The binder, an antibody Fv, covered a surface of an archaeal thioredoxin made up of exposed β-strand, two neighbouring loops and the adjoining helices, with several methionines among its side chains. Every structure and binding effect described here was computed rather than measured.

Target sequence: MEELMRKIPGEEKTGWPNEPIPITDETFQETVQRYPLVVIDCWAPWCAPCLMIAPIIEEMAKDYTGKIVFGKLNTDEAQGIAMKYGIMSIPTLLIFKNGKLVDQSIGAMPRQMLEPKIMKYL

Starting design: VH: EVQLVQSGAEVKKPGSSVKVSCKASGGTLSRRTISWVRQAPGQGLEWMGGINLILGTANYAQKFQGRVTITADESTSTAYMELSSLRSEDTAVYYCARASGSQHGADIWGQGTLVTVSS VL: NFMLTQPHSVSESPGKTVTISCTRSSGDIGFNDVYWYQQRPGSAPTTVIYRDDERPSGVPDRFSGSIDSSSNSASLTISGLKTEDEADYYCQSSDPSLNIWVFGGGTKLTVL

In silico complex, binder last:
Amino acid sequence: MEELMRKIPGEEKTGWPNEPIPITDETFQETVQRYPLVVIDCWAPWCAPCLMIAPIIEEMAKDYTGKIVFGKLNTDEAQGIAMKYGIMSIPTLLIFKNGKLVDQSIGAMPRQMLEPKIMKYL
Amino acid sequence: EVQLVQSGAEVKKPGSSVKVSCKASGGTLSRRTISWVRQAPGQGLEWMGGINLILGTANYAQKFQGRVTITADESTSTAYMELSSLRSEDTAVYYCARASGSQHGADIWGQGTLVTVSS
Amino acid sequence: NFMLTQPHSVSESPGKTVTISCTRSSGDIGFNDVYWYQQRPGSAPTTVIYRDDERPSGVPDRFSGSIDSSSNSASLTISGLKTEDEADYYCQSSDPSLNIWVFGGGTKLTVL
Repeated sequence: MEELMRKIPGEEKTGWPNEPIPITDETFQETVQRYPLVVIDCWAPWCAPCLMIAPIIEEMAKDYTGKIVFGKLNTDEAQGIAMKYGIMSIPTLLIFKNGKLVDQSIGAMPRQMLEPKIMKYL
Repeated sequence: EVQLVQSGAEVKKPGSSVKVSCKASGGTLSRRTISWVRQAPGQGLEWMGGINLILGTANYAQKFQGRVTITADESTSTAYMELSSLRSEDTAVYYCARASGSQHGADIWGQGTLVTVSS
Repeated sequence: NFMLTQPHSVSESPGKTVTISCTRSSGDIGFNDVYWYQQRPGSAPTTVIYRDDERPSGVPDRFSGSIDSSSNSASLTISGLKTEDEADYYCQSSDPSLNIWVFGGGTKLTVL
């Protein structure tokens, strides 16, 4: 298989991002409702452990294109969603299936620990 | 100041069930995980399971899977742990504990509930 | 599953410093918060360190926690030891993949 996705004749763009997309209080609801599995990385620029997992999130967004959409939510800027979901520690991943929160992953960890936690919702 | 207040001591026969309550006083359980930890006489602390009040789901230690049920009533700020098919080795002090914001450990402990299983 | 190993007992004189170790058998201790609990005889546990090195309100600053990634261990240090510090001390960590908590076996601190 040369590529996981091909452009459909007549279409200008694919329907799925291949990198983490920025999430704001305003775009959150549309994003989690549009795709069947969405993982939101709640982070802040001052959070060293958050920066440690950022490359892992980028890798997985590419590897799971067409299966999982990854978003990045800066809790300093998007305080409404952080408050709504009781984010009391970062990094925190919020896992949404079919628009509903089904799991969370708190703290930084290697990909081999993080990936199975997410994949069980495919 | 939030305190966790547990129900009183119980004496049970083998084969029966016990349900221990854990009520938040001076605050709420909202958006917290509530864990249950037991301590047999002269022994260490043993995690039994917990309920995540954001997700509304409970998770159990493998040893207790199938015998323990953990629930919560947010309107009364009370969590419950029910242990069925009691045996003499279930004699212990049962603690509830509120998880910290990271959910990986406790910030507040209840006073404990002694459950004695004897004929 | 992993284990947390603590010494069975430690003792030290009032005014001195004691360190209680907690070694994780597998997985990197640095990826999960380590908590320390004090349990005086006949009492419920209380949290004295959370998130590796943070103290809850009301816990004296002579209690401190640390992590040593090279030995895969955590430590609770109590300086200026007082007789009321005589208690059992438990470390605790987790496996976030399994959402489980694991306690160390406990350490009895005697203040001579």

Numbering is sequential along each chain; binder residues are marked VH or VL, and unmarked residues belong to the target. Each variant was made from, and compared with, the best design so far, called the parent.

In the starting design, VH Arg31 hydrogen-bonded to the Met83 backbone and lay against Gly86, VH Arg32 rested on Met88, and VH Leu55 covered Leu101 and Asp103. VH Asn52 and VH Gln103 hydrogen-bonded to Gln104, the latter also contacting Ile106, whose backbone bonded to VH His104. VL Phe31 sat on Pro110, while VL Pro96 met Met109 and made a backbone hydrogen bond to Lys117.

The binder with VL phenylalanine 31 to tryptophan and VL serine 94 to phenylalanine was predicted to be a weaker hit than the parent. VL Phe31 had rested on Pro110, and VL Ser94 had no consistent partner. Both edits added aromatic bulk, but the variant could not be placed reliably on the target, so no contacts explained the loss.

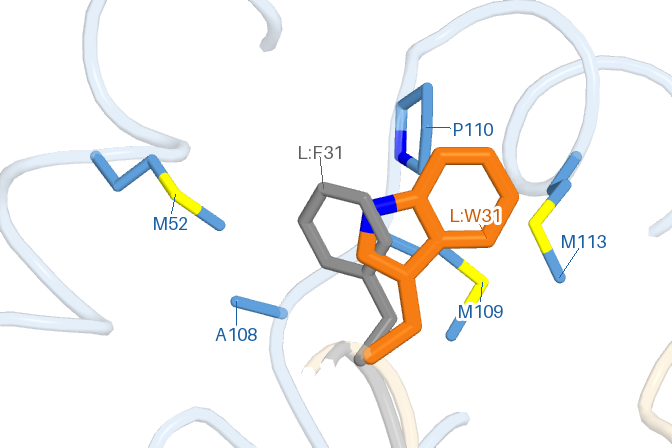
VL phenylalanine 31 to tryptophan is overlaid on the parent's pose near Met52, Ala108 and Pro110, with the old side chain gray, the new one orange and target residues blue. Here and below, any dashes link polar atoms that lie close in one sampled model; some don't hold up in repeat predictions, and the text doesn't count them.

Carrying VL phenylalanine 31 to tryptophan and VL proline 96 to glycine, the modelled complex appeared less stable than the parent's. Glycine removed the ring that had met Met109 and may have loosened CDR-L3. The new binding geometry was uncertain, and the effects of the edits could not be separated.

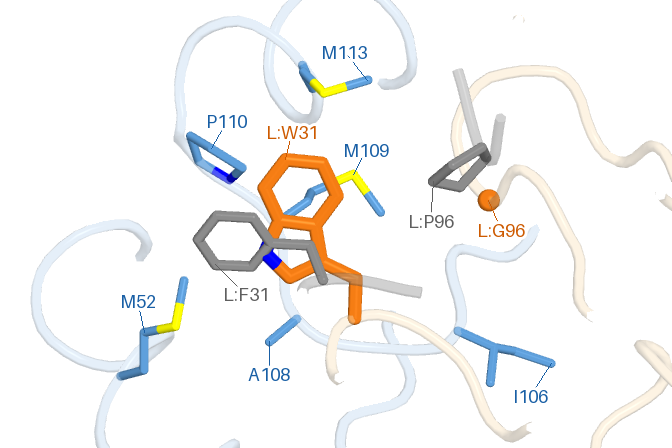
VL phenylalanine 31 to tryptophan and VL proline 96 to glycine are shown with Met52, Met109 and Pro110.

Under VH asparagine 52 to aspartate, VH glycine 101 to tyrosine and VH serine 102 to leucine, predicted affinity fell sharply. VH Asn52 had bonded to Gln104, while VH Gly101 and VH Ser102 had only grazed the region around Ser89. No dependable pose emerged; an added charge beside Gln104 and crowding by CDR-H3 were both possible causes.

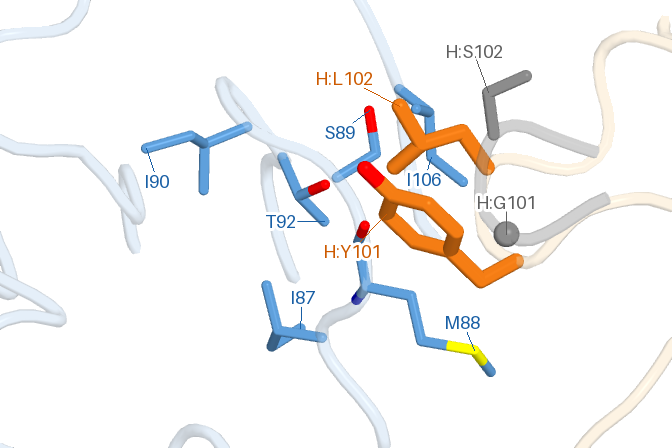
VH glycine 101 to tyrosine and VH serine 102 to leucine are overlaid on the parent's pose near Met88, Ser89 and Ile106.

The binder with VH histidine 104 to asparagine, VL phenylalanine 31 to tryptophan and VL serine 94 to phenylalanine was a stronger predicted hit and became the parent. VL Trp31 spread its larger ring beyond Pro110 to Met52 and Ala108, and its backbone bonded to that of Ala108. VL Phe94 and VH Asn104 only brushed Ile106, and the histidine's hydrogen bond was gone. VL Arg51 gained a bond to the Met88 backbone, while VH Arg32 left Met88 and VH Gln103 lost its bond to Gln104. Since the same VL edits had been unfavourable on their own, VH Asn104 made the difference in this background, although its contacts did not show why.

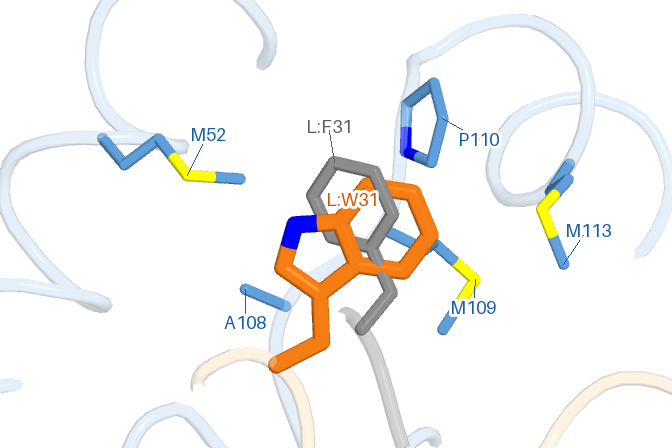
VL phenylalanine 31 to tryptophan is shown with Met52, Ala108, Met109 and Pro110.

Carrying VH glutamine 103 to serine, the modelled complex appeared more stable, and the edit was carried forward. The glutamine had pressed against Met88, whereas the serine only skimmed Met88 and Ser89. Its neighbour VH Ser102 gained hydrogen bonds to the backbone of both residues, suggesting that the shorter side chain let CDR-H3 settle against this target loop.

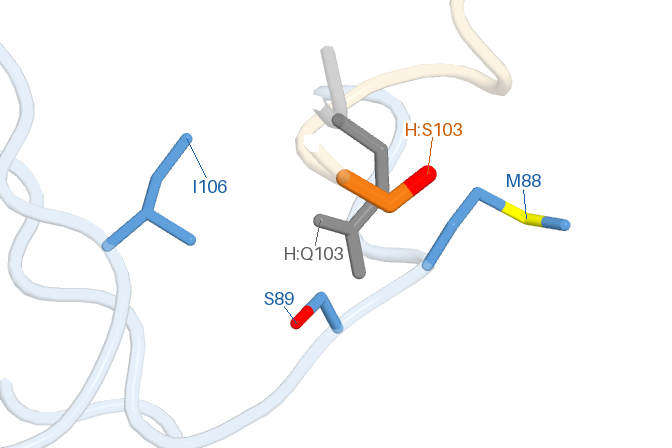
VH glutamine 103 to serine is shown with Met88, Ser89 and Ile106.

Under VH leucine 55 to serine, VH serine 102 to threonine and VL asparagine 32 to serine, computed affinity dropped steeply. VH Leu55 had covered Leu101, Asp103 and Gln104, VH Ser102 had bonded to the backbone of Gly86, Met88 and Ser89, and VL Asn32 had lightly touched Ile106 to Ala108. Without a reliable pose, lost hydrophobic cover and crowding by the threonine methyl remained conjectures.

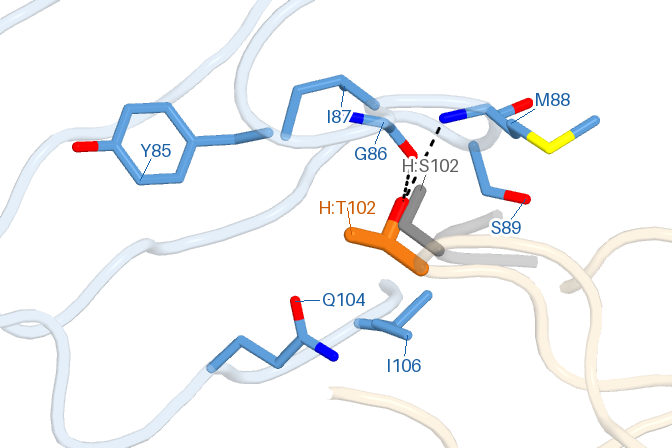
VH serine 102 to threonine is shown with Gly86, Met88 and Ser89.

The binder with VL tryptophan 31 to valine and VL phenylalanine 94 to tyrosine was predicted to be a much weaker hit. Its placement was unresolved. Valine was probably too short to span Met52, Ala108, Met109 and Pro110 as the indole had, though the hydroxyl added near Ile106 might also have contributed.

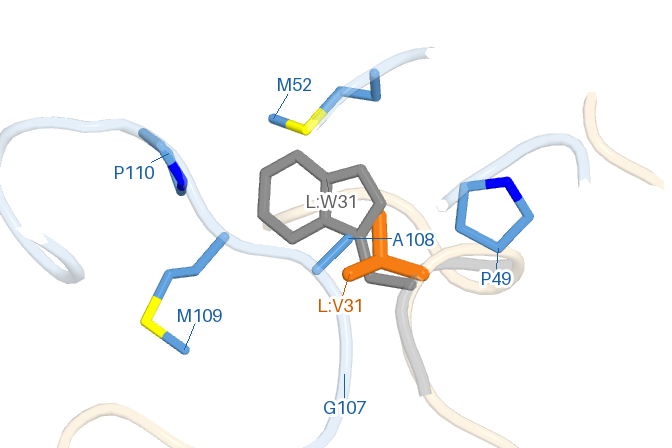
VL tryptophan 31 to valine is overlaid on the parent's pose near Met52, Ala108 and Pro110.

Carrying VH serine 102 to proline, the modelled complex appeared far less stable. The serine's hydrogen bonds to Gly86, Met88 and Ser89 gave way to packing against Gln104 and Ile106, and VL Asp33 lost a bond to Ser89. Proline has neither a hydroxyl nor a backbone NH, which probably made it a poor partner for the loop's exposed peptide groups.

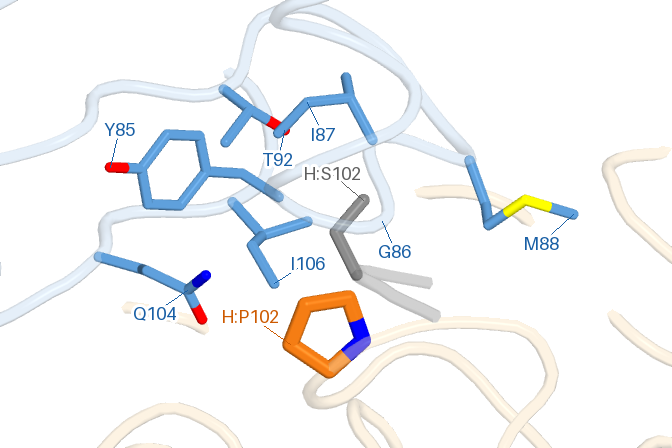
VH serine 102 to proline is shown with Gly86, Met88, Gln104 and Ile106.

Under VL proline 96 to glutamate and VL serine 97 to valine, predicted affinity went down. VL Glu96 kept both the Met109 contact and the backbone bond to Lys117, and VL Val97 packed against Met113, which the serine had scarcely reached. These contacts did not explain the decline; a charge beside nonpolar Met109 may have been costly.

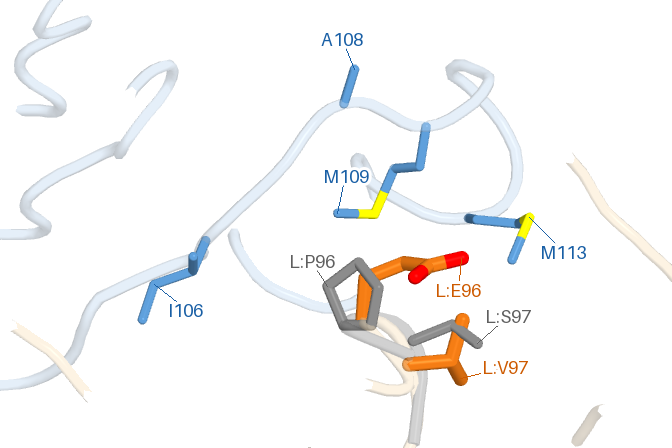
VL proline 96 to glutamate and VL serine 97 to valine are shown with Met109 and Met113.

The binder with VH glycine 101 to glutamine and VL tryptophan 31 to tyrosine was a far weaker predicted hit, and no trustworthy pose was obtained. Glutamine may have lacked room where the glycine had skirted Gly86 and Met88, or the smaller tyrosine may have covered the patch between Met52 and Pro110 less well.

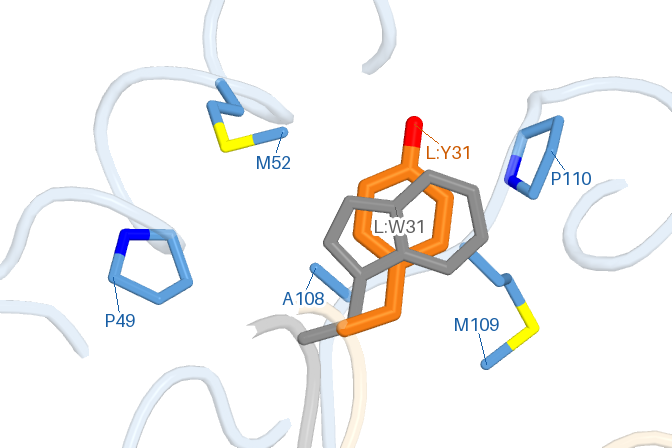
VL tryptophan 31 to tyrosine is shown with Pro49, Met52, Ala108 and Pro110.

Carrying VL phenylalanine 94 to isoleucine and VL proline 96 to tyrosine, the modelled complex appeared much less stable. A branched side chain replaced the ring near Ile106, and a bulky aromatic replaced the compact proline on Met109. Either could have distorted CDR-L3, but the new contacts could not be assigned.

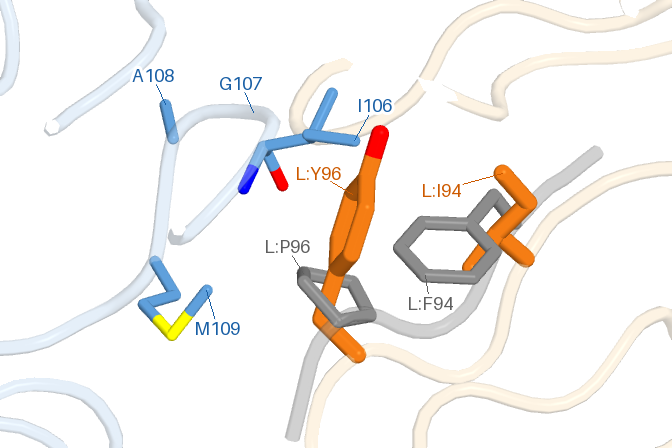
VL phenylalanine 94 to isoleucine and VL proline 96 to tyrosine are shown with Ile106 and Met109.

Under VL tryptophan 31 to methionine and VL asparagine 99 to aspartate, computed affinity fell greatly. VL Met31 retained Met52 and Ala108, including the backbone bond, but lost Met109 and Pro110. VL Asp99 turned a marginal contact with Lys117 into a salt bridge, and VH Asn104 closed onto Ile106. These gains apparently did not compensate for the broad, rigid indole, although neither edit was tested alone.

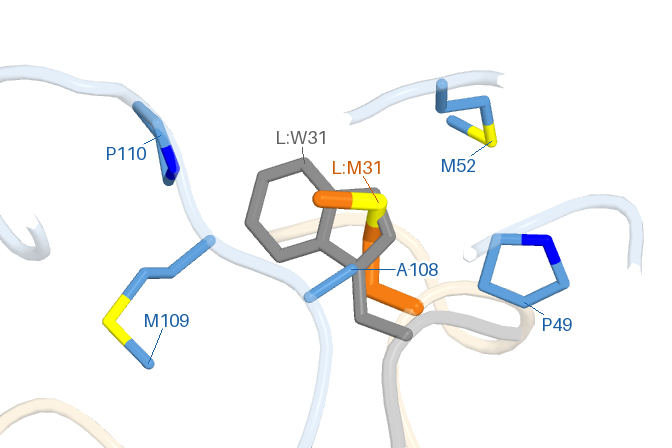
VL tryptophan 31 to methionine is shown with Met52, Ala108, Met109 and Pro110.

The binder with VH serine 102 to leucine was predicted to be a weaker hit. Leucine lay against Gln104 and made none of the serine's bonds to the target loop. VH Ile54 gained contact with Tyr85, but VH Arg31 lost a bond to the Lys84 backbone and VH Asn52 its bond to Gln104. As with proline, nonpolar packing seemed a poor substitute for hydrogen bonding here.

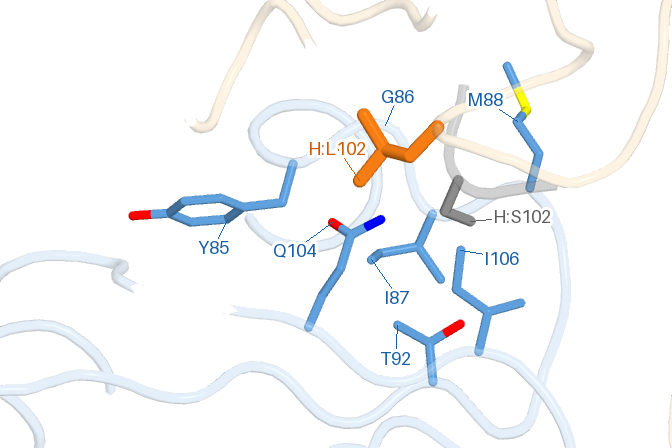
VH serine 102 to leucine is shown with Tyr85, Gly86, Met88 and Gln104.

Carrying VL proline 96 to glycine and VL serine 97 to isoleucine, the modelled complex appeared more stable, and this variant became the parent. VL Gly96 gave up Met109 but kept the backbone bond to Lys117, while VL Ile97 made a firm contact with Met113. VL Phe94 now packed against Ile106, and VH Ile54 against Tyr85. The same glycine, and a valine reaching Met113, had each appeared in unfavourable variants, so the benefit may have depended on the combination, with a flexible backbone helping to seat the hydrophobic side chains.

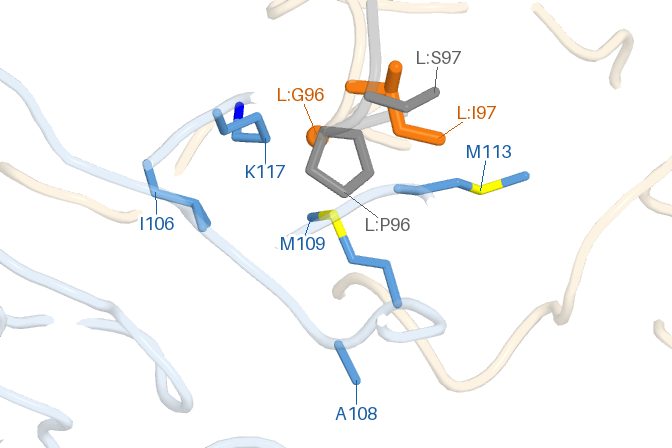
VL proline 96 to glycine and VL serine 97 to isoleucine are shown with Met109, Met113 and Lys117.

Under VL glycine 96 to methionine and VL isoleucine 97 to asparagine, predicted affinity went down sharply. The variant had no well-defined pose. Polar asparagine presumably suited Met113 less than isoleucine had, and methionine may have constrained the backbone that bonded to Lys117.

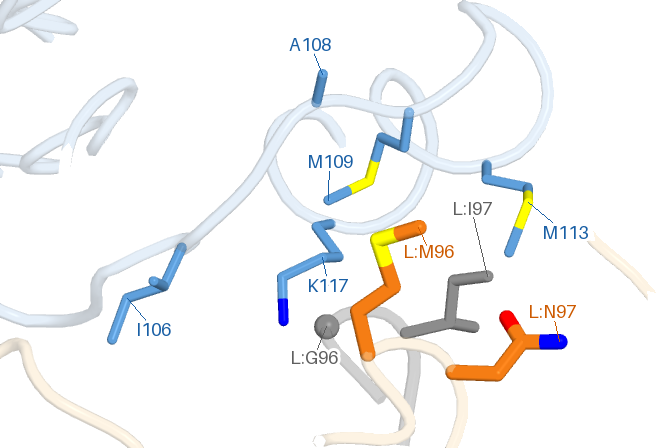
VL glycine 96 to methionine and VL isoleucine 97 to asparagine are shown with Met109, Met113 and Lys117.

The binder with VH serine 100 to leucine and VL asparagine 99 to tryptophan was a much weaker predicted hit. VH Leu100 packed against Met88, which the serine had only grazed, and VL Arg51 also closed onto it. VL Trp99 remained peripheral, brushing Ile106 as well as Lys117. The added contacts did not account for the loss.

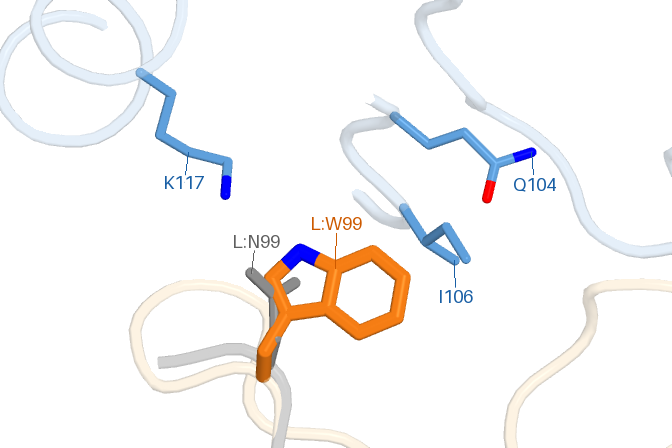
VL asparagine 99 to tryptophan is shown with Gln104, Ile106 and Lys117.

The best design overall differed from the start in carrying VH Ser103, VH Asn104, VL Trp31, VL Phe94, VL Gly96 and VL Ile97. It was predicted to bind far better than the starting design, and its interface was modelled with confidence.

Final design: VH: EVQLVQSGAEVKKPGSSVKVSCKASGGTLSRRTISWVRQAPGQGLEWMGGINLILGTANYAQKFQGRVTITADESTSTAYMELSSLRSEDTAVYYCARASGSSNGADIWGQGTLVTVSS VL: NFMLTQPHSVSESPGKTVTISCTRSSGDIGWNDVYWYQQRPGSAPTTVIYRDDERPSGVPDRFSGSIDSSSNSASLTISGLKTEDEADYYCQSFDGILNIWVFGGGTKLTVL

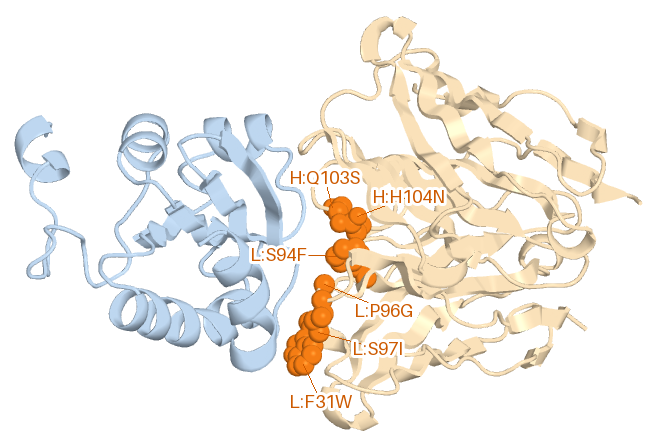
The whole final complex is shown with the target pale blue, the binder pale orange and the side chains that differ from the start as orange spheres.

Taken together, the predictions favoured hydrophobic cover from VL. This meant tryptophan at VL 31 across Met52 and Ala108 to Pro110, phenylalanine at VL 94 on Ile106, and isoleucine at VL 97 on Met113, next to a glycine at VL 96 whose backbone bonded to Lys117. These preferences came from combined edits, and the aromatic pair was favourable only once asparagine occupied VH 104.

Against the Gly86 to Ser89 loop, the predictions favoured small polar residues, with single edits supporting serine at both VH 102 and VH 103. The final interface also relied on hydrogen bonds from VH Arg31 to the Lys84 backbone, VL Arg51 to the Met88 backbone and VH Asn52 to Gln104, and on aliphatic packing by VH Ile54 on Tyr85 and VH Leu55 on the strand around Leu101. They argued against proline or leucine at VH 102 and, less directly, against added bulk at VH 100 or VH 101, smaller replacements for VL Trp31, large or charged residues at VL 96, and trading established packing for a peripheral salt bridge.